Nanobody design against a DUF2218 domain-containing protein

This site on a bacterial DUF2218 domain-containing protein poses a problem of mixed chemistry. Its strands carry small hydrophobic side chains among glutamines and a glutamate, and the adjoining loop combines valine and proline with charged residues. A binder has to cover the nonpolar surface while leaving polar groups either a partner or access to water.

Target sequence: MIVLQIVPRAGTDAYKLLRDKVTHEARTWSWRNKAKTRLQHVQKRAGYIEVGSAEGVVVAQIVPAKESDQFFLAEKFIGRLIAWFADDLATINLQFLDVPRTKKKK

Starting nanobody sequence: EVQLVESGGGVVQPGGSLRLSCAASGFTSIFNTMYWYRQAAGIERELIATISFFGTTKYVDSVKGRFTISRDNSENTMYLQMNSLRAEDTGLYYCARTMVFTNRRKYWGQGTLVTVSS

All structures here are predicted, and every binding outcome is computed from their interfaces rather than measured. Residues are numbered sequentially along each chain, without an antibody numbering scheme. Substitutions are always in the binder, and each variant is built on and compared with the reference, the best design so far.

1. What does F53M+V100I do to the starting design? F53 in CDR2 rests against target V59, and V100 in CDR3 against target Q5. Result: Predicted binding is greatly reduced. The variant cannot be placed reliably on the target, so no contacts explain the loss, and neither substitution can be blamed alone.

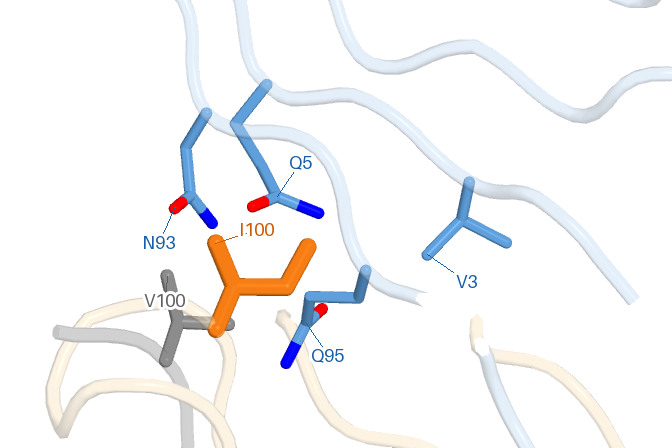
V100I laid onto the reference pose, with the old side chain gray, the new one orange and target V3, Q5, N93 and Q95 blue. The close-ups each come from a single predicted structure, whose polar contacts are dashed; the discussion ignores those that don't recur across predictions.

2. How does Y35R+F54Y+T98I+V100T fare? Y35 in CDR1 contacts target D98, while F54 in CDR2 covers a strand patch of target E50, V51, G52, V59, A60 and Q61. In CDR3, T98 grazes target Q95 and L97, and V100 meets target Q5. Result: Computed binding goes down sharply. No dependable pose emerges. Disturbing the aromatic contacts is a possible cause, though none of the substitutions is isolated.

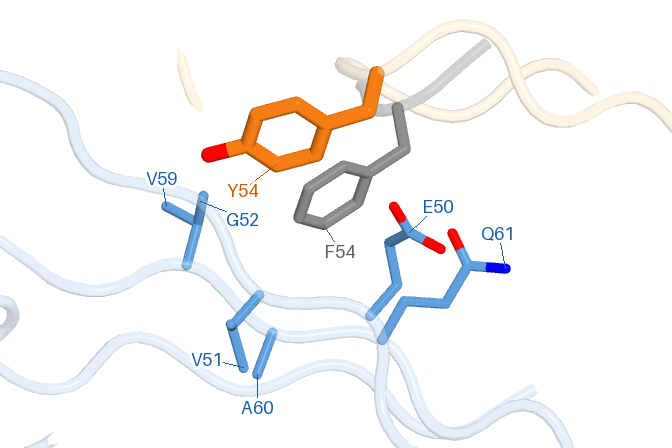
F54Y laid onto the reference pose, beside target E50, G52, V59 and Q61.

3. What follows from T56L+T98Q? T56 in CDR2 hydrogen-bonds to target Q61, and T98 lightly touches target Q95 and L97. Result: Predicted binding is improved, and this variant becomes the reference. L56 packs against target Q61 in place of the hydrogen bond, while Q98 only brushes target Q95. Binder F101 gains target V3, L4 and Q5 as V100 leaves that glutamine. Better packing in either loop may account for the gain.

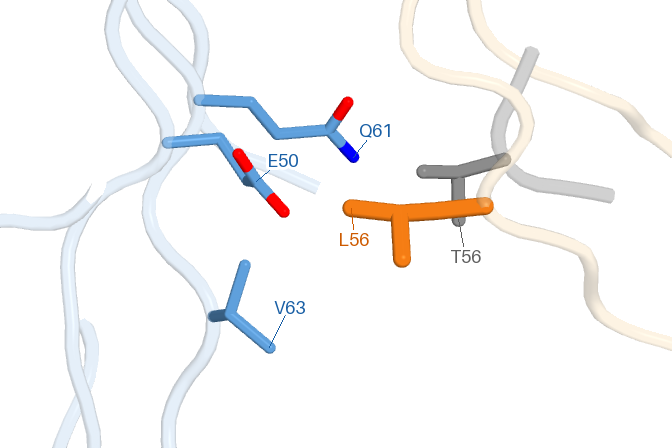
T56L with target E50, Q61 and V63.

4. What happens with K58Y alone? K58 in CDR2 lies against V99 and P100 of the target loop. Result: The substitution is predicted to boost binding and is carried forward. Y58 keeps those contacts, reaches target M1 and hydrogen-bonds to target Q61. Binder T50 trades packing on target P100 for a hydrogen bond to the target D98 backbone, S52 gains target M1, and L56 loses target Q61. Tyrosine probably suits this spot because its ring covers the loop while its hydroxyl reaches the strand.

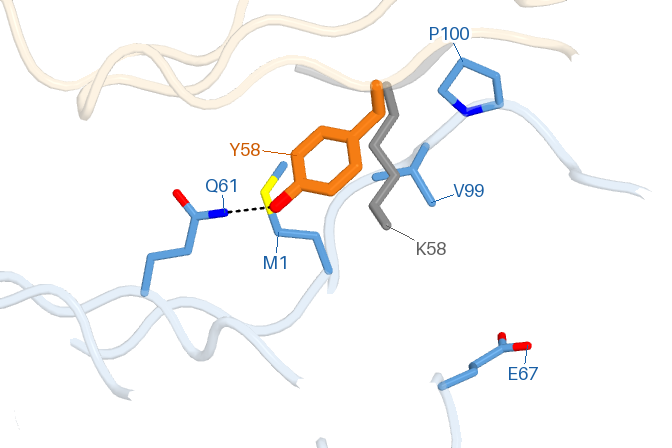
K58Y with target M1, Q61, V99 and P100.

5. What is the effect of S52H+F54Y+Y58L+F101L? S52 and Y58 both touch target M1 and hydrogen-bond to target Q61, with Y58 also covering the loop. F54 occupies its strand patch, and F101 lies on target V3, L4 and Q5, its backbone bonded to target Q95. Result: Predicted binding is much reduced. Without a trustworthy pose, disruption of the CDR2 contacts around target Q61 is only a guess.

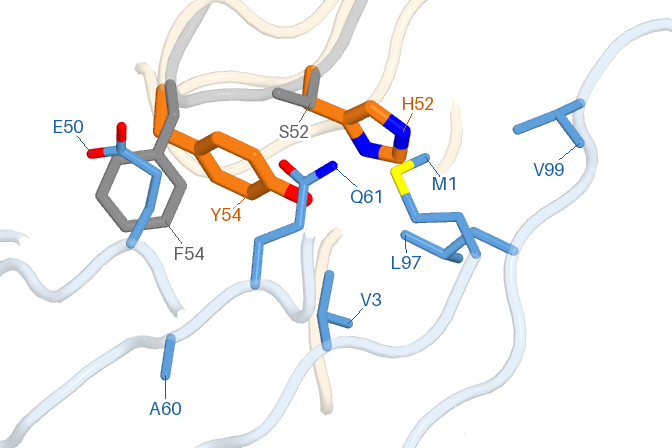
F54Y and S52H laid onto the reference pose, near target M1, E50 and Q61.

6. How does S52Y+F54N+Y59R+K106F compare? S52 contacts target M1 and Q61, F54 covers the strand patch, and Y59 skims target P100. K106 in CDR3 forms a salt bridge with target D98. Result: Computed binding drops steeply. The binder's position is uncertain. The substitutions remove a broadly packed ring and a charge pair and add bulk at position 52, any of which could matter.

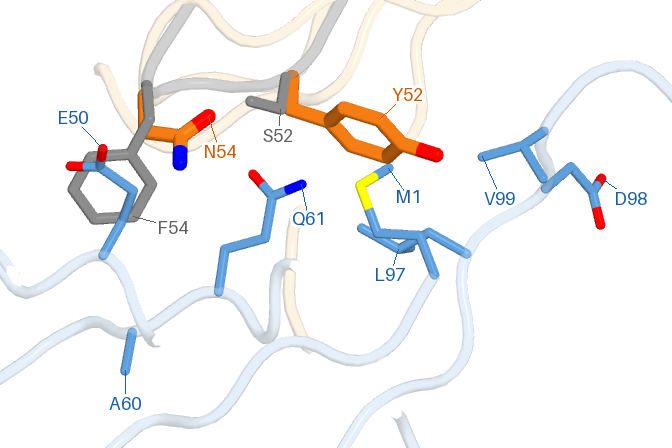
F54N and S52Y laid onto the reference pose, near target M1, E50, A60 and Q61.

7. What comes of Y35D+F54L+L56Y+N103D? Y35 touches target D98, F54 the strand patch and L56 target V63, while N103 in CDR3 has no consistent partner. Result: Predicted binding is reduced. L54 retains only target E50, A60 and Q61, and neither new aspartate makes a lasting contact. The K106 salt bridge disappears, perhaps because binder D35 puts negative charge near target D98. New hydrogen bonds from Y56 to target Y48 and E50 apparently do not compensate.

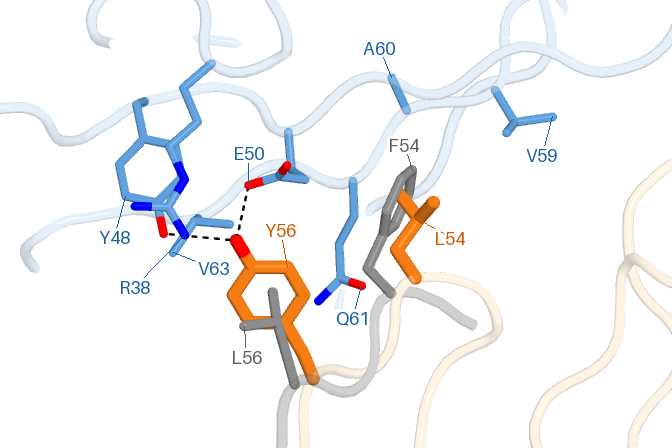
F54L and L56Y with target Y48, E50, Q61 and V63.

8. What does S52V+F54K change? S52 touches target M1 and hydrogen-bonds to target Q61, which also belongs to the patch under F54. Result: The pair is predicted to diminish binding greatly. V52 contacts the same residues as serine without the hydrogen bond, and K54 reaches only target G52 and Q61. A flexible, charged chain is probably a poor replacement for a flat ring, although the lost hydroxyl may contribute.

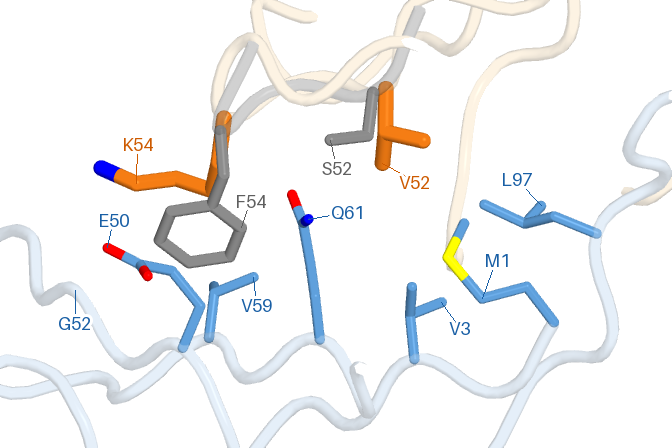
F54K and S52V with target M1, G52, V59 and Q61.

9. How does the CDR3 set M99D+V100I+F101L+R104N perform? M99 grazes target Q95, and V100 is in faint contact with target V3, Q95 and L97. F101 covers target V3, L4 and Q5, while R104 has no stable partner. Result: Predicted binding is essentially unchanged, so the reference stays. I100 settles on target V3 and V59, and L101 on target Q5 and V59. This aliphatic packing may roughly balance what the phenylalanine supplied.

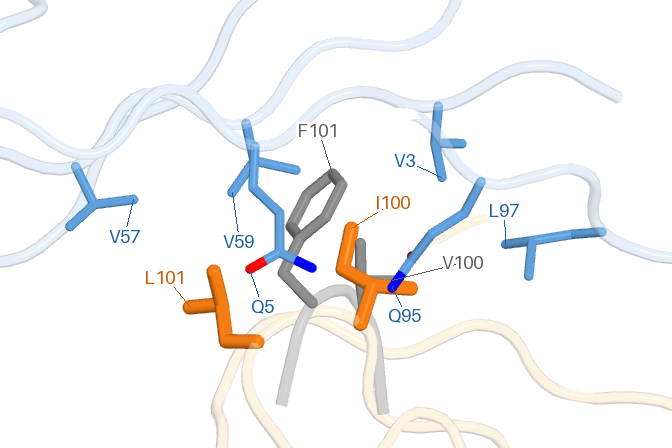
F101L and V100I with target V3, Q5 and V59, the old binder laid onto the new pose.

10. What happens with F31Y+T50Y+F54Y+L56V? F31 in CDR1 contacts target V59, and T50 bonds to the target D98 backbone. F54 covers the strand patch, and L56 meets target V63. Result: Computed binding falls far below that of the reference. No pose is convincing. The same is true of variants 2 and 5, which casts suspicion on the shared F54Y, but other substitutions accompany it each time.

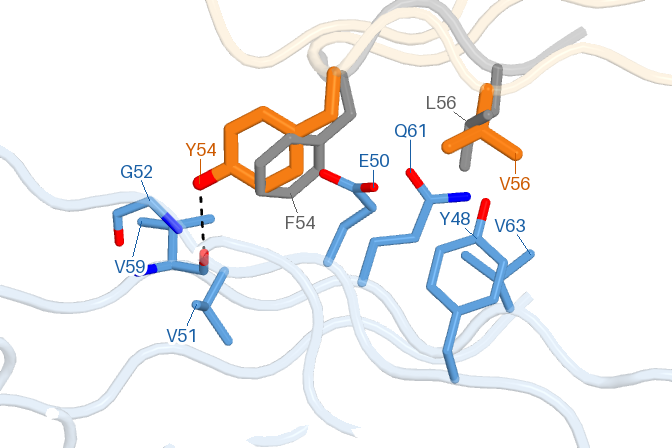
F54Y and L56V with target E50, G52, Q61 and V63.

11. What does Y58T+F101T do? Y58 spans target M1, Q61, V99 and P100, and F101 lies along target V3, L4 and Q5. Result: Predicted binding is strongly reduced. T58 keeps only target P100 and T101 only target Q5, while binder T50 loses its hydrogen bond. Threonine seems too short to cover these surfaces, though the loss cannot be divided between the positions.

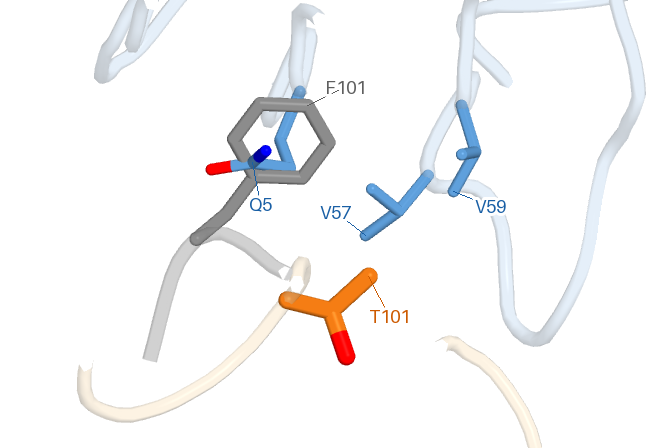
F101T with target Q5, V57 and V59, the old binder laid onto the new pose.

12. What follows from T33V+F53M+V100I+F101L? T33 in CDR1 just reaches target M1 and L97, and F53 now lacks a regular contact. V100 brushes target V3, Q95 and L97, and F101 covers target V3, L4 and Q5. Result: Computed binding goes up, making this the new reference. V33 packs against target M1 and L97, and M53 against target V3. I100 and L101 both meet target Q5 and V59, with I100 also on target V3. Binder S52 and Y58 give up target M1, and T50 its hydrogen bond. F53M+V100I fares badly in variant 1 and V100I+F101L is part of a neutral set in variant 9, so the benefit probably depends on how neighbouring hydrophobic side chains fit together.

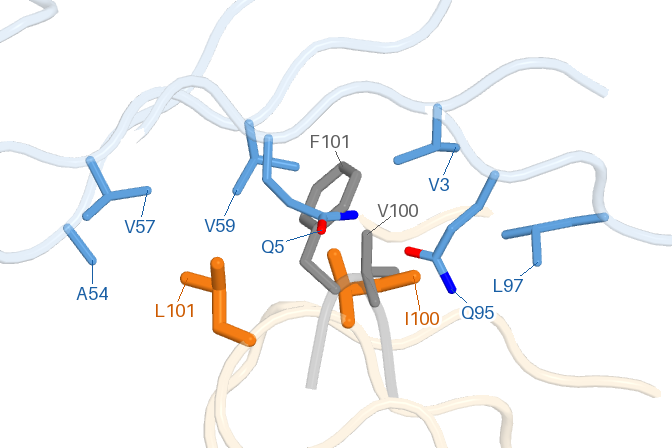
F101L and V100I with target V3, Q5, V59 and L97, the old binder laid onto the new pose.

13. What is the effect of F54N alone? F54 still covers target E50, V51, G52, V59, A60 and Q61. Result: This single substitution is predicted to diminish binding severely. N54 touches only target E50, and binder Q98 and I100 lose target L97 and Q5, respectively. A small polar amide evidently cannot replace the ring, which likely exploits the room left by the target's glycine.

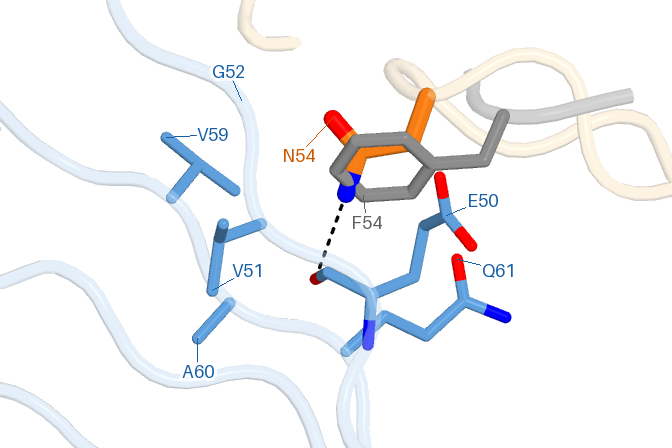
F54N with target E50, V51, G52, V59, A60 and Q61.

14. How does S52T compare? In this reference, S52 hydrogen-bonds to target Q61. Result: Predicted binding is about the same, and serine stays. T52 preserves the bond and adds packing against target M1 and Q61. An extra methyl group appears to be tolerated, without clear benefit.

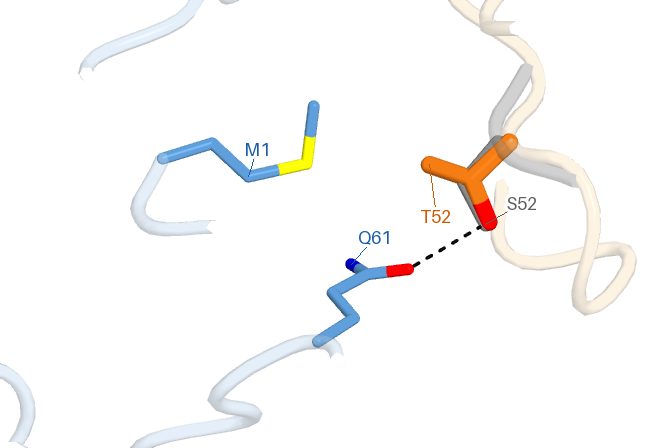
S52T with target M1 and Q61.

15. What comes of Y59I? Y59 in CDR2 makes only glancing contact with target P100 and T102. Result: Computed binding holds roughly level, and the reference is kept. I59 still skims target P100, binder V60 now packs there, and T50 regains its hydrogen bond. The ring at this peripheral position seems dispensable.

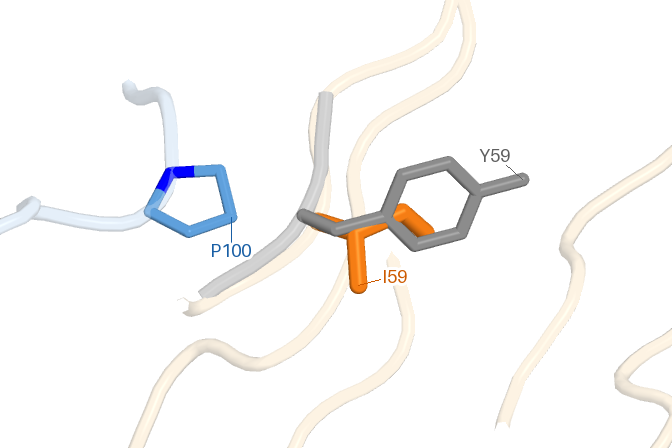
Y59I with target P100.

16. What does R104Y change? R104 in CDR3 now leans on target Q95. Result: Predicted binding is effectively unchanged, and the substitution is not adopted. Y104 keeps that contact and hydrogen-bonds to target N93. The new bond may do little more than replace bonds to water.

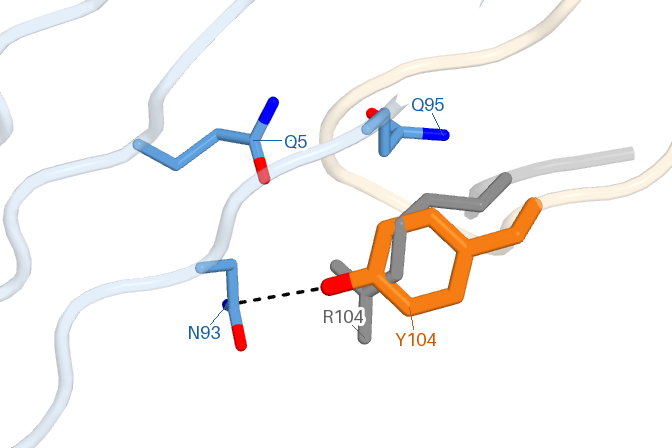
R104Y with target Q5, N93 and Q95.

17. How does Y35H fare? Y35 sits against D98 in the target loop. Result: Computed binding goes down. H35 still contacts target D98, but F54 loses target V59 and I100 loses target Q5, even as CDR2 gains contacts with target M1 and P100. The smaller ring may alter how the whole binder sits.

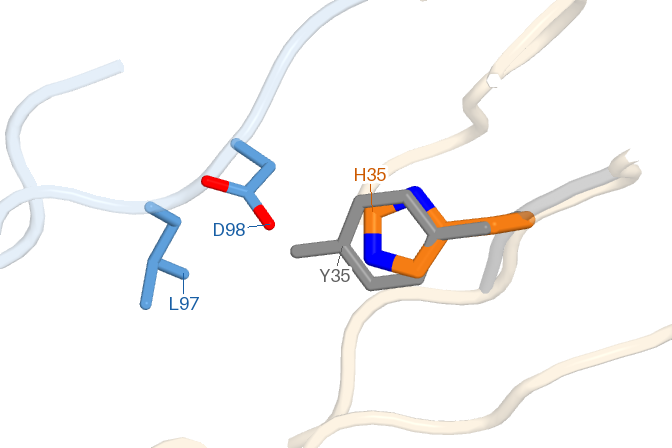
Y35H with target L97 and D98.

18. What happens with F31M+G55D+L56T+M99D? F31 covers target S53, A54 and V59, and G55 in CDR2 has no steady partner. L56 touches target V63, and M99 grazes target Q95. Result: Predicted binding is much the same, leaving the reference in place. M31 retains target A54 and V59, T56 only brushes target Q61 and V63, and neither aspartate engages the target. These positions appear tolerant, although the regained T50 hydrogen bond could mask small losses.

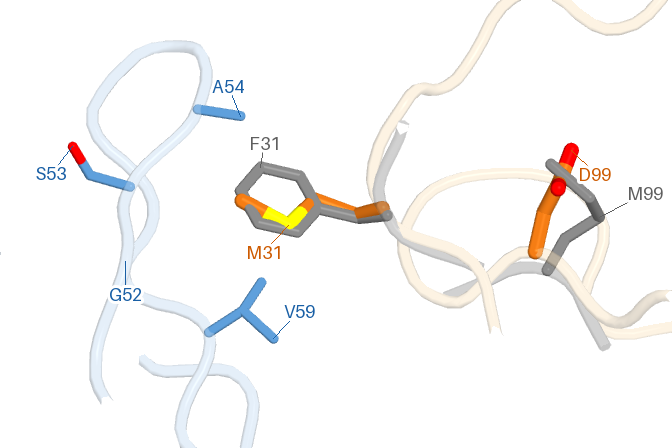
F31M and M99D with target G52, S53, A54 and V59.

19. What does M34L+L56T+Q98E+R104N do? M34 in CDR1 has no persistent target contact, L56 meets target V63, Q98 target L97, and R104 target Q95. Result: Predicted binding is reduced. E98 still touches target L97, N104 hydrogen-bonds to target Q95, and T56 makes only light contact, so the contacts offer no clear explanation. Since L56T and R104N each appear in neutral variants, the new charge at 98 or an internal effect of M34L may be responsible.

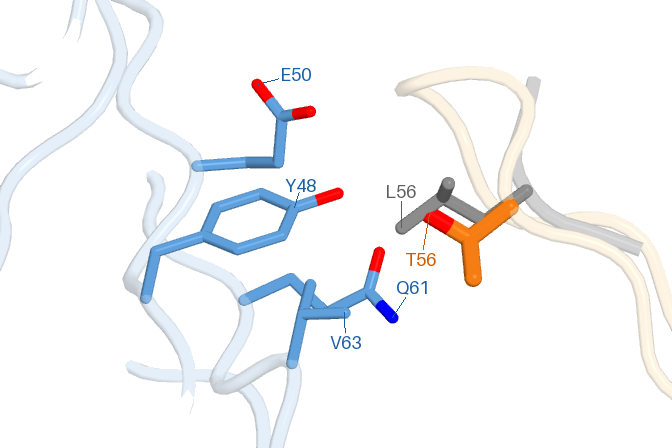
L56T with target Y48, E50, Q61 and V63.

The best design overall is variant 12, which carries T33V+F53M+T56L+K58Y+T98Q+V100I+F101L. Its predicted binding is greatly improved over the start, and its interface is modelled with confidence.

Final nanobody sequence: EVQLVESGGGVVQPGGSLRLSCAASGFTSIFNVMYWYRQAAGIERELIATISMFGLTYYVDSVKGRFTISRDNSENTMYLQMNSLRAEDTGLYYCARQMILTNRRKYWGQGTLVTVSS

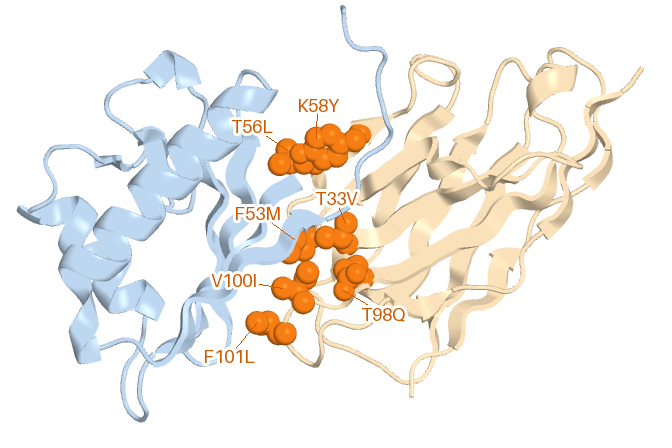
The final complex, with the target pale blue, the binder pale orange and side chains that differ from the start as orange spheres.

Against this target, the predictions favor an interface built on aromatic side chains at binder positions 54, 58 and 35, each supported by a single substitution. Phenylalanine at 54 covers the strands around target G52. Tyrosine at 58 links target Q61 to target V99 and P100, and tyrosine at 35 suits target D98 better than histidine does. At 52, either serine or threonine supplies a hydrogen bond to target Q61.

Around that core, the predictions favor V33, M53, I100 and L101 as a hydrophobic group over target M1, V3, Q5, V59 and L97. Binder L56 and Q98 are likewise supported only as a pair. Framework L47 lies along the target loop and K106 pairs with target D98, though neither is tested alone. Positions 59 and 104 accept change, as 31, 55 and 99 appear to.

The predictions argue most strongly against replacing F54, since every variant that does so lowers computed binding. They also argue, from combined substitutions only, against bulky residues at 52, smaller side chains at 58, threonine at 101, a charge at 35 and glutamate at 98.